# Minibinder design against a GNAT family N-acetyltransferase

The starting design is a helical minibinder of 74 residues, modelled against a GNAT family N-acetyltransferase from Streptomycetaceae. All structures here are computed, as is every verdict on whether binding rises, falls or holds steady; nothing is measured.

Target sequence: MNDVVVRAAGPDELEVVEGLLKEASAWLAARGIDQWQYPPHTDRITRALERGDCYLAFRNDKPAGTLQVDDFADPEFWTADDRPETALYVHRMAVSREASGEGLGAVLLDWAAGQARDAGKTWLRLDAWKDNSGLHRYYEEHGFELVRIVDLPHRRSGALYQRRVNRDAPVPRASRSD

Starting design: PEKLSDEEVAEAMAALGNLFGLPGTDSNLEVMIAARDGELSEEEFVAAMKERFGMDEEQFENVLRQLFKLARPQ

In silico complex, binder last:
Amino acid sequence: MNDVVVRAAGPDELEVVEGLLKEASAWLAARGIDQWQYPPHTDRITRALERGDCYLAFRNDKPAGTLQVDDFADPEFWTADDRPETALYVHRMAVSREASGEGLGAVLLDWAAGQARDAGKTWLRLDAWKDNSGLHRYYEEHGFELVRIVDLPHRRSGALYQRRVNRDAPVPRASRSD
Amino acid sequence: PEKLSDEEVAEAMAALGNLFGLPGTDSNLEVMIAARDGELSEEEFVAAMKERFGMDEEQFENVLRQLFKLARPQ
């Protein structure tokens, strides 16, 4: 039986969402490793909460992850030729340290794919850091295909990925035991 | 008590994964355990982690070296 519950976060849950997004840098900073700080964009998260596009995942009634799923296609990455209206987009995904070894990231990606399918979309899309081949392999193992790399000097992200979700038949999952 | 516990090793790997975009994976845990237990040198640890993350940035390397020293202080 699946013990993960995903629901929209309310505007009063900003601290929970930001805490999950900051957990890794805070853990390092508490131990004197603070050269890599990456603060969340509070204004963007607040707007996502107000729209109901920000989600929390719970395990055993405790917050274990967060992601944003919406129809916003970043215009620096996705063009009219990509048919951006045919997709939902994942933004700002994080899992807690307690849940990271239990495959929660894959559960959240599968959940988001279901949201896109239920909304009548063809694709679930995301963008990843361009120079992180481990992350690229992770997405490819979970059913995503590389669309292209958009190399902008002011953006660390730009590896564009998509996963087909339309419901003509069940989408095969990667065979992983986790 | 100097070196990281098993739980702290798992926490360190989760932190690296979340910072650098590998959410929900602990496939790199054995590399960190080997480093903590003296089975990898600092240079071997750094090389293995750079390969697994596919990153070759100075700041990432600096974080890795500090984490190695935290895991197995000398």

The binder's first helix lies against the target's Ala24, Ser25, Trp27, Leu28 and Arg97, and its Phe20 rests on the target's Trp36 and Trp129. The loop after that helix touches the target's Gly101, Gly134 and Leu135. The end of the third helix and the next loop meet the target around Asn132 and Arg156, while the fourth helix covers the target's stretch from Arg31 to Trp36.

Each candidate is made from, and compared with, the reference: the best design so far.

## 1. Positions 10 and 57

Mutating alanine 10 to arginine and glutamate 57 to aspartate improves predicted binding. Neither residue at position 10, in the first helix, has a steady target contact. In the binder's loop, Glu57 forms a salt bridge with the target's Arg156 but also sits near its negatively charged Asp131. The shorter Asp57 keeps the bridge without that close approach, which may ease repulsion, although the two mutations are not tested separately. Both enter the reference.

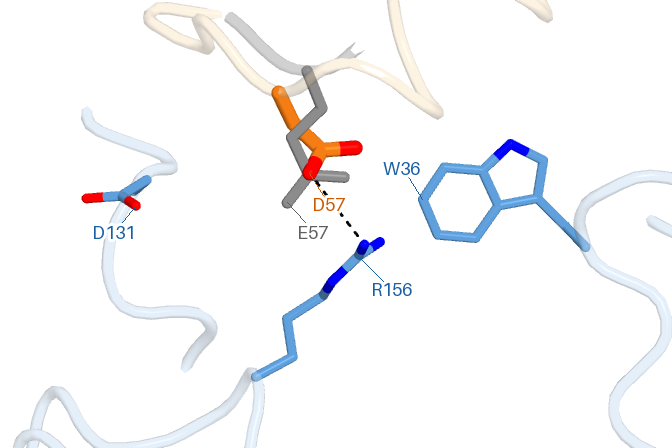
Glutamate 57 to aspartate, with the old side chain gray, the new one orange and the target's Trp36, Asp131 and Arg156 blue. Each close-up shows one of several predicted models, with close polar atoms joined by dashes; the description keeps to bonds found in a majority of the models.

## 2. Positions 15 and 23

With alanine 15 to methionine and proline 23 to alanine, predicted binding is reduced. In the first helix, Ala15 fits against the target's Ala24 and Trp27, and Met15 additionally reaches Glu23 and Arg97. The binder's Pro23 grazes the target's Tyr138, whereas Ala23 brushes Ser100 and Gly101. The added contacts do not explain the decline; methionine may crowd the helix, or the loop may miss proline's rigidity. Neither mutation is kept.

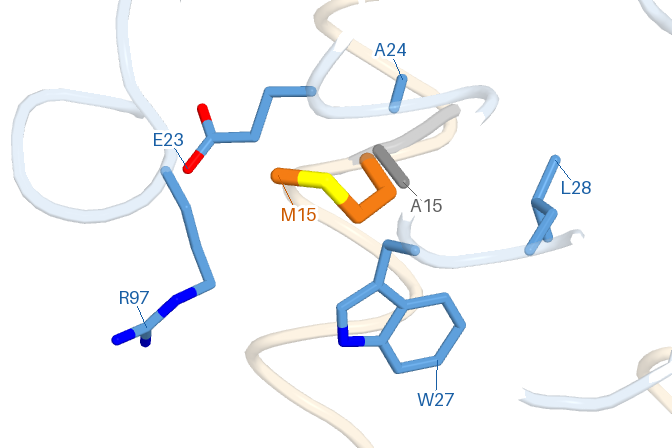
Alanine 15 to methionine, beside the target's Glu23, Ala24, Trp27 and Arg97.

## 3. Positions 20 and 63

Phenylalanine 20 to methionine, together with valine 63 to tyrosine, is predicted to impair binding severely. In the reference, Phe20 lies against the target's Trp36 and Trp129, and Val63 in the fourth helix meets the target's Ile33 and Trp36. The candidate has no reliable pose, so its contacts are unknown. Losing a flat ring or adding bulk at the valine's site could each disturb this hydrophobic patch. The reference stands.

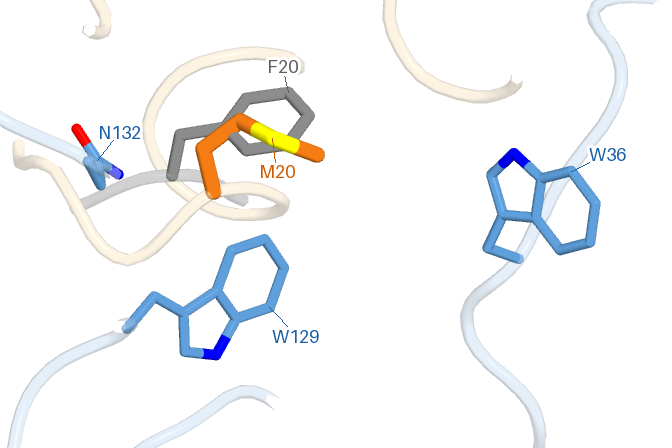
Phenylalanine 20 to methionine, with the target's Trp36, Trp129 and Asn132.

## 4. Positions 18 and 60

Predicted binding falls with asparagine 18 to aspartate and phenylalanine 60 to tyrosine. Asn18, in the first helix, hydrogen-bonds to the backbone of the target's Val95, while Phe60 in the fourth only skims the target's Trp36. The candidate cannot be placed with confidence. Aspartate lacks the amide's hydrogen-bond donor and adds a charge, a possible cause, but the tyrosine may also contribute. Both are dropped.

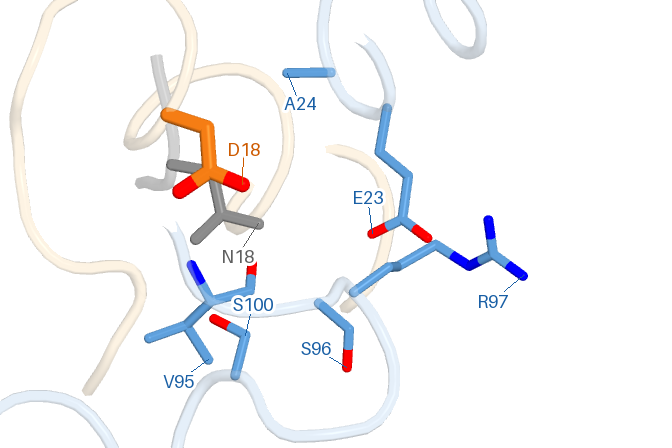
Asparagine 18 to aspartate, near the target's Val95, Ser96, Arg97 and Ser100.

## 5. Positions 20 and 22

Phenylalanine 20 to tyrosine and leucine 22 to isoleucine are together predicted to improve binding. Tyr20 keeps the ring contact with the target's Trp129 and the backbone hydrogen bond to Asn132, but no longer rests on Trp36. In the binder's loop, Leu22 only brushes the target's Gly134 and Tyr138, whereas Ile22 settles against Tyr138. The branched side chain may fit that aromatic surface better, though its effect is not isolated. This candidate becomes the reference.

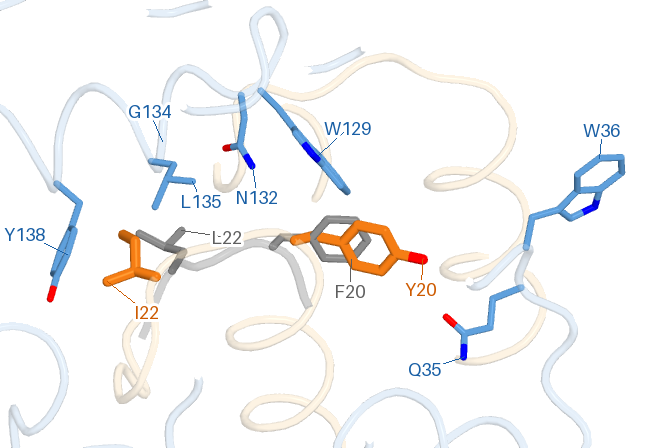
Phenylalanine 20 to tyrosine and leucine 22 to isoleucine, among the target's Trp36, Trp129, Asn132 and Tyr138.

## 6. Positions 24 and 53

Changing glycine 24 to serine and phenylalanine 53 to histidine reduces predicted binding. Gly24 lightly touches the target's loop from Ser100 to Gly103, and Ser24 gains a hydrogen bond to Ser100. At the end of the third helix, His53 hydrogen-bonds to the target's Asn132, and the backbone pairing at this position shifts from the target's Gly134 to Ser133. Meanwhile the binder's Ile22 leaves Tyr138 and its Gly54 loses a backbone bond to Ser133. The new polar contacts apparently do not repay those losses, and the reference stays.

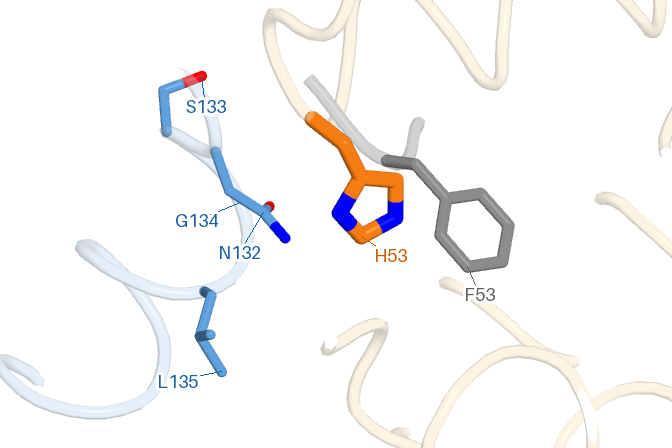
Phenylalanine 53 to histidine, beside the target's Asn132, Ser133 and Gly134.

## 7. Positions 14 and 20

Predicted binding is improved by alanine 14 to valine with tyrosine 20 to phenylalanine. In the first helix, Ala14 touches the target's Arg97, and the larger Val14 spans both Arg97 and Ser100, plausibly filling spare room. Phe20 makes the same contacts as Tyr20, so the hydroxyl seems dispensable. The binder also gains hydrogen bonds from Arg10 to the backbone of the target's Ser100 and from Gln59 to the target's Arg156. Both mutations carry forward.

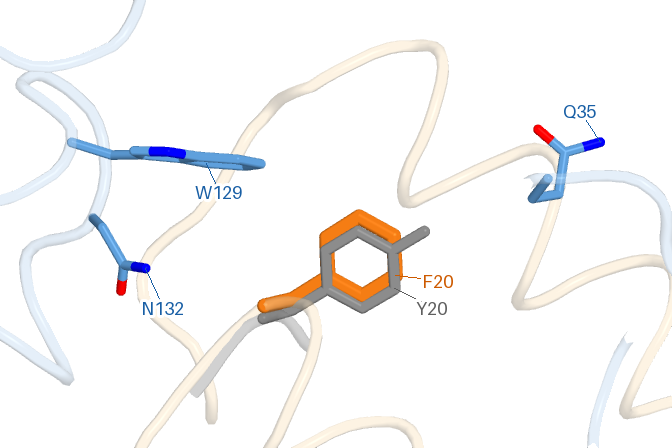
Tyrosine 20 to phenylalanine, with the target's Gln35, Trp129 and Asn132.

## 8. Positions 45 and 62

Phenylalanine 45 to tyrosine and asparagine 62 to serine leave predicted binding essentially unchanged. These positions, in the third and fourth helices, have no steady target contact before or after, consistent with the neutral result. The reference is retained.

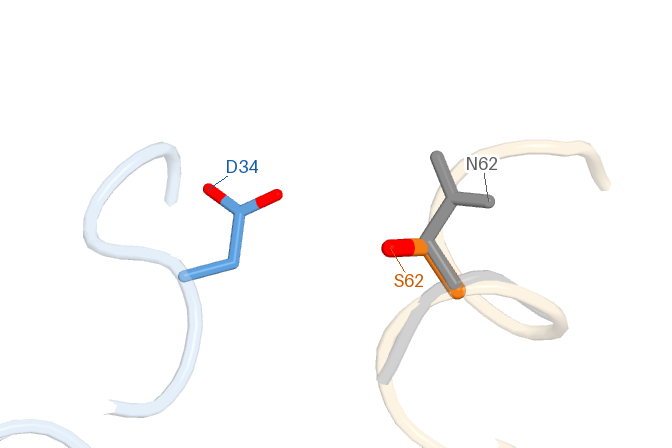
Asparagine 62 to serine, shown with the target's Asp34.

## 9. Positions 59 and 66

Glutamine 59 to arginine, paired with glutamine 66 to glutamate, is predicted to impair binding. Both lie in the fourth helix. Gln59 hydrogen-bonds to the target's Arg156; Arg59 instead leans on Trp36 and puts a positive charge near Arg156. Position 66 contacts the target's Ile33 either way. Trading a hydrogen bond for repulsion is the likelier cause, and neither mutation is adopted.

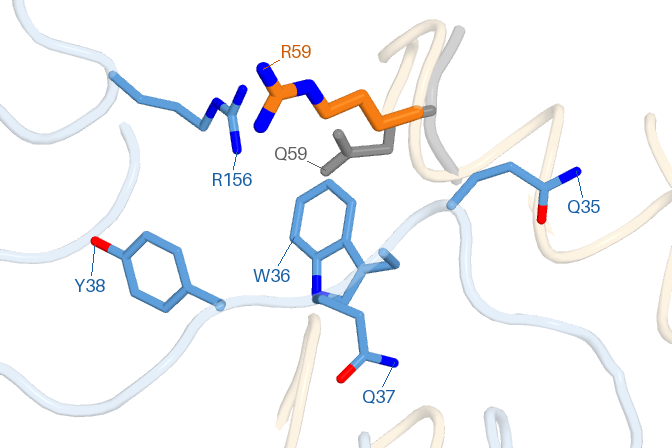
Glutamine 59 to arginine, near the target's Trp36, Tyr38 and Arg156.

## 10. Positions 19 and 20

With leucine 19 to proline and phenylalanine 20 to asparagine, predicted binding drops sharply. Leu19 nestles against the target's Ala24, Ser25 and Leu28, but the binder shifts and Pro19 meets Tyr38 and Trp129 instead. Asn20 gives up the contacts with the target's Trp129 and Asn132 and merely grazes Leu135. The binder's Asn18 and Gly24 also lose their bonds to the target backbone. Proline probably distorts the first helix, and asparagine is a poor substitute for a hydrophobic ring. The candidate is discarded.

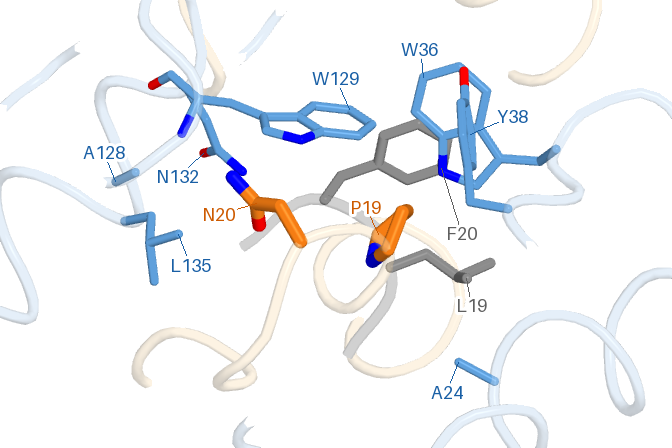
Leucine 19 to proline and phenylalanine 20 to asparagine, with the target's Ala24, Tyr38, Trp129 and Leu135.

## 11. Positions 22 and 55

Predicted binding is greatly reduced by isoleucine 22 to leucine with methionine 55 to phenylalanine. Leu22 contacts the target's Gly134 in place of Tyr138, and the binder's neighbouring Pro23 loses the target's Met93. In the loop after the third helix, Phe55 keeps methionine's contacts with the target's Trp129 and Asn132 and adds Asp131. The losses suggest a less well seated loop at position 22, though this pair alone cannot assign the cause. The reference is unchanged.

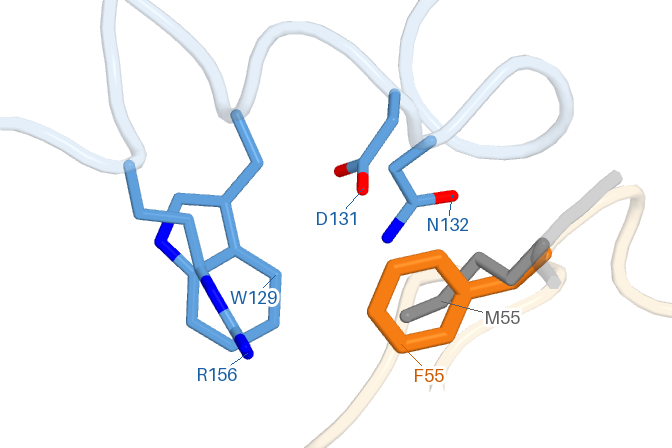
Methionine 55 to phenylalanine, beside the target's Trp129, Asp131 and Asn132.

## 12. Positions 22 and 52

Isoleucine 22 to tyrosine and arginine 52 to tryptophan bring a steep fall in predicted binding. In the reference, Ile22 sits on the target's Tyr138, and Arg52 in the third helix makes only slight contact with the target's Arg137. No dependable pose emerges for the candidate. Either large ring might be hard to accommodate along this target helix, and neither is kept.

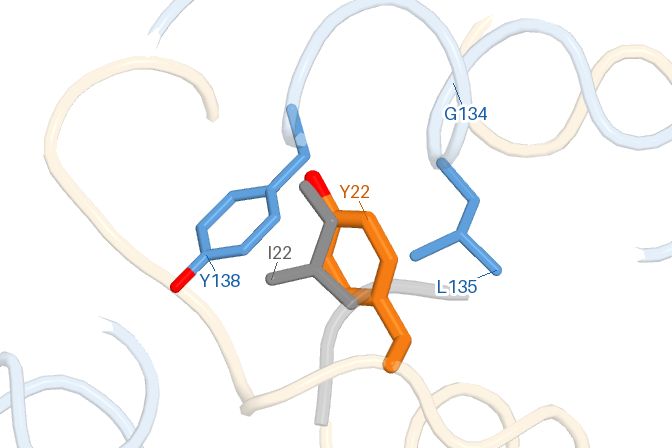
Isoleucine 22 to tyrosine, near the target's Gly134, Leu135 and Tyr138.

## 13. Positions 18 and 19

Asparagine 18 to serine plus leucine 19 to alanine is predicted to weaken binding greatly. The pose is too uncertain to read new contacts. Serine may be too short to replace Asn18's bond to the target's Val95, and alanine offers little to cover the target's Ala24, Ser25 and Leu28. The reference keeps both original residues.

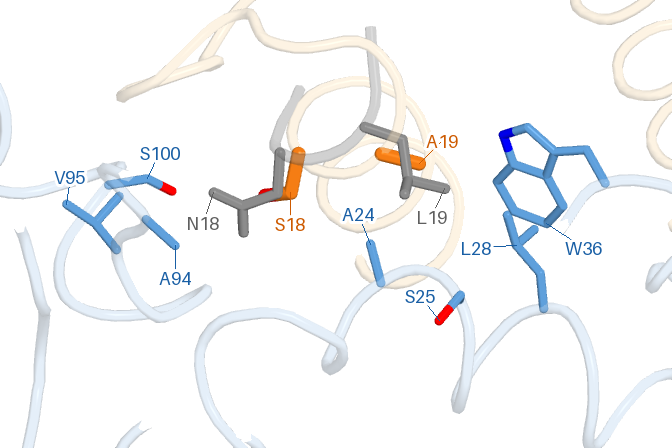
Leucine 19 to alanine and asparagine 18 to serine, with the target's Ala24, Ser25, Leu28 and Val95.

## 14. Positions 20 and 22

For phenylalanine 20 to leucine with isoleucine 22 to valine, predicted binding is much reduced. Leu20 retains the backbone bond to the target's Asn132 but exchanges Trp129 for Trp36. Val22 lies against the target's Gly134 and Leu135 instead of Tyr138. Both residues remain hydrophobic, which suggests that shape and reach matter at one or both sites. Neither mutation carries forward.

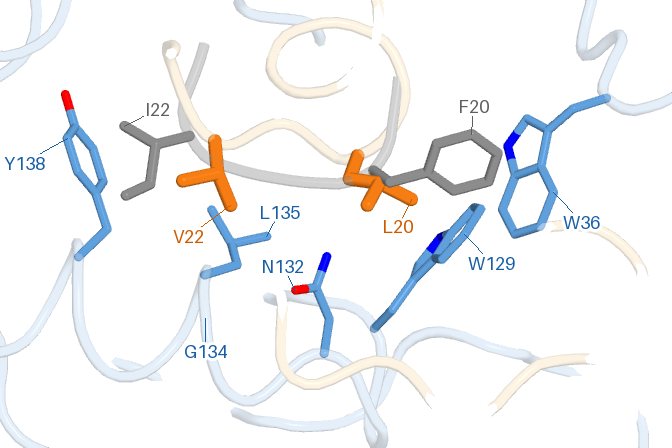
Phenylalanine 20 to leucine and isoleucine 22 to valine, among the target's Trp36, Trp129, Leu135 and Tyr138.

## 15. Positions 4 and 55

Leucine 4 to methionine with methionine 55 to phenylalanine improves predicted binding. Near the binder's N-terminus, Leu4 has no steady target contact, and Met4 just brushes the target's Trp27. Phe55 again adds the target's Asp131 to Trp129 and Asn132, and its ring may suit the tryptophan's surface. Candidate 11 has the same mutation on the same reference, so its decline probably stems from Leu22, although Met4's contribution here is unknown. Both mutations enter the reference.

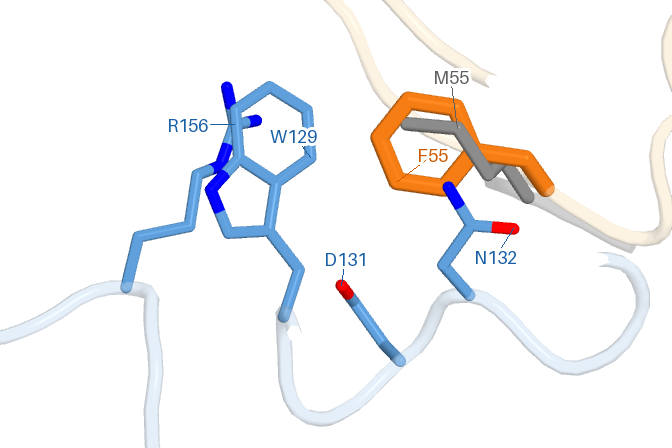
Methionine 55 to phenylalanine, with the target's Trp129, Asp131, Asn132 and Arg156.

## The final design

Candidate 15 is the best overall, with a confidently modelled interface and far better predicted binding than the start. It differs from the starting binder by Met4, Arg10, Val14, Ile22, Phe55 and Asp57.

Final design: PEKMSDEEVREAMVALGNLFGIPGTDSNLEVMIAARDGELSEEEFVAAMKERFGFDDEQFENVLRQLFKLARPQ

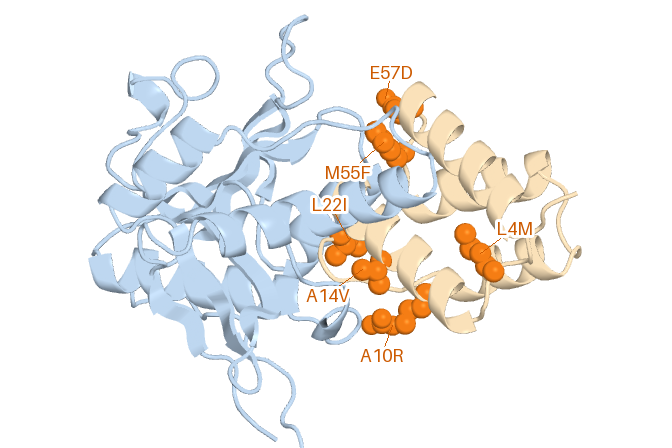
The whole final complex, with the target pale blue, the binder pale orange and the side chains that differ from the start as orange spheres.

## What the target wants from a binder

Because the mutations come in pairs, preferences at single positions are inferences. The predictions favor a first helix with Asn18 bonding to the backbone of the target's Val95, Leu19 covering its Ala24, Ser25, Leu28 and Trp36, and an aromatic ring at position 20 against its Trp129. Beside them, Val14 and Arg10 engage the target's Arg97 and Ser100, and position 15 stays small. In the following loop, Ile22 is favored against the target's Tyr138, with Pro23 on its Met93 and Gly24 bonding to its Gly101.

Further along the binder, the predictions favor Phe53 and Gly54 pairing with the backbone of the target's Gly134 and Ser133, and methionine or phenylalanine at position 55 on its Trp129. The target's Arg156 suits the acidic Asp57 and the neutral Gln59, although Asp57 is again close to the target's Asp131 in the final model. The binder's Val63, Leu67 and Leu70 supply hydrophobic cover for the target's Ile33.

The predictions argue against shortening binder positions 18 and 19, putting proline at 19, losing the ring at 20, exchanging Ile22 for leucine, valine or tyrosine, and placing a positive charge beside the target's Arg156. Extra contacts alone are not enough: the favored designs keep these anchors seated.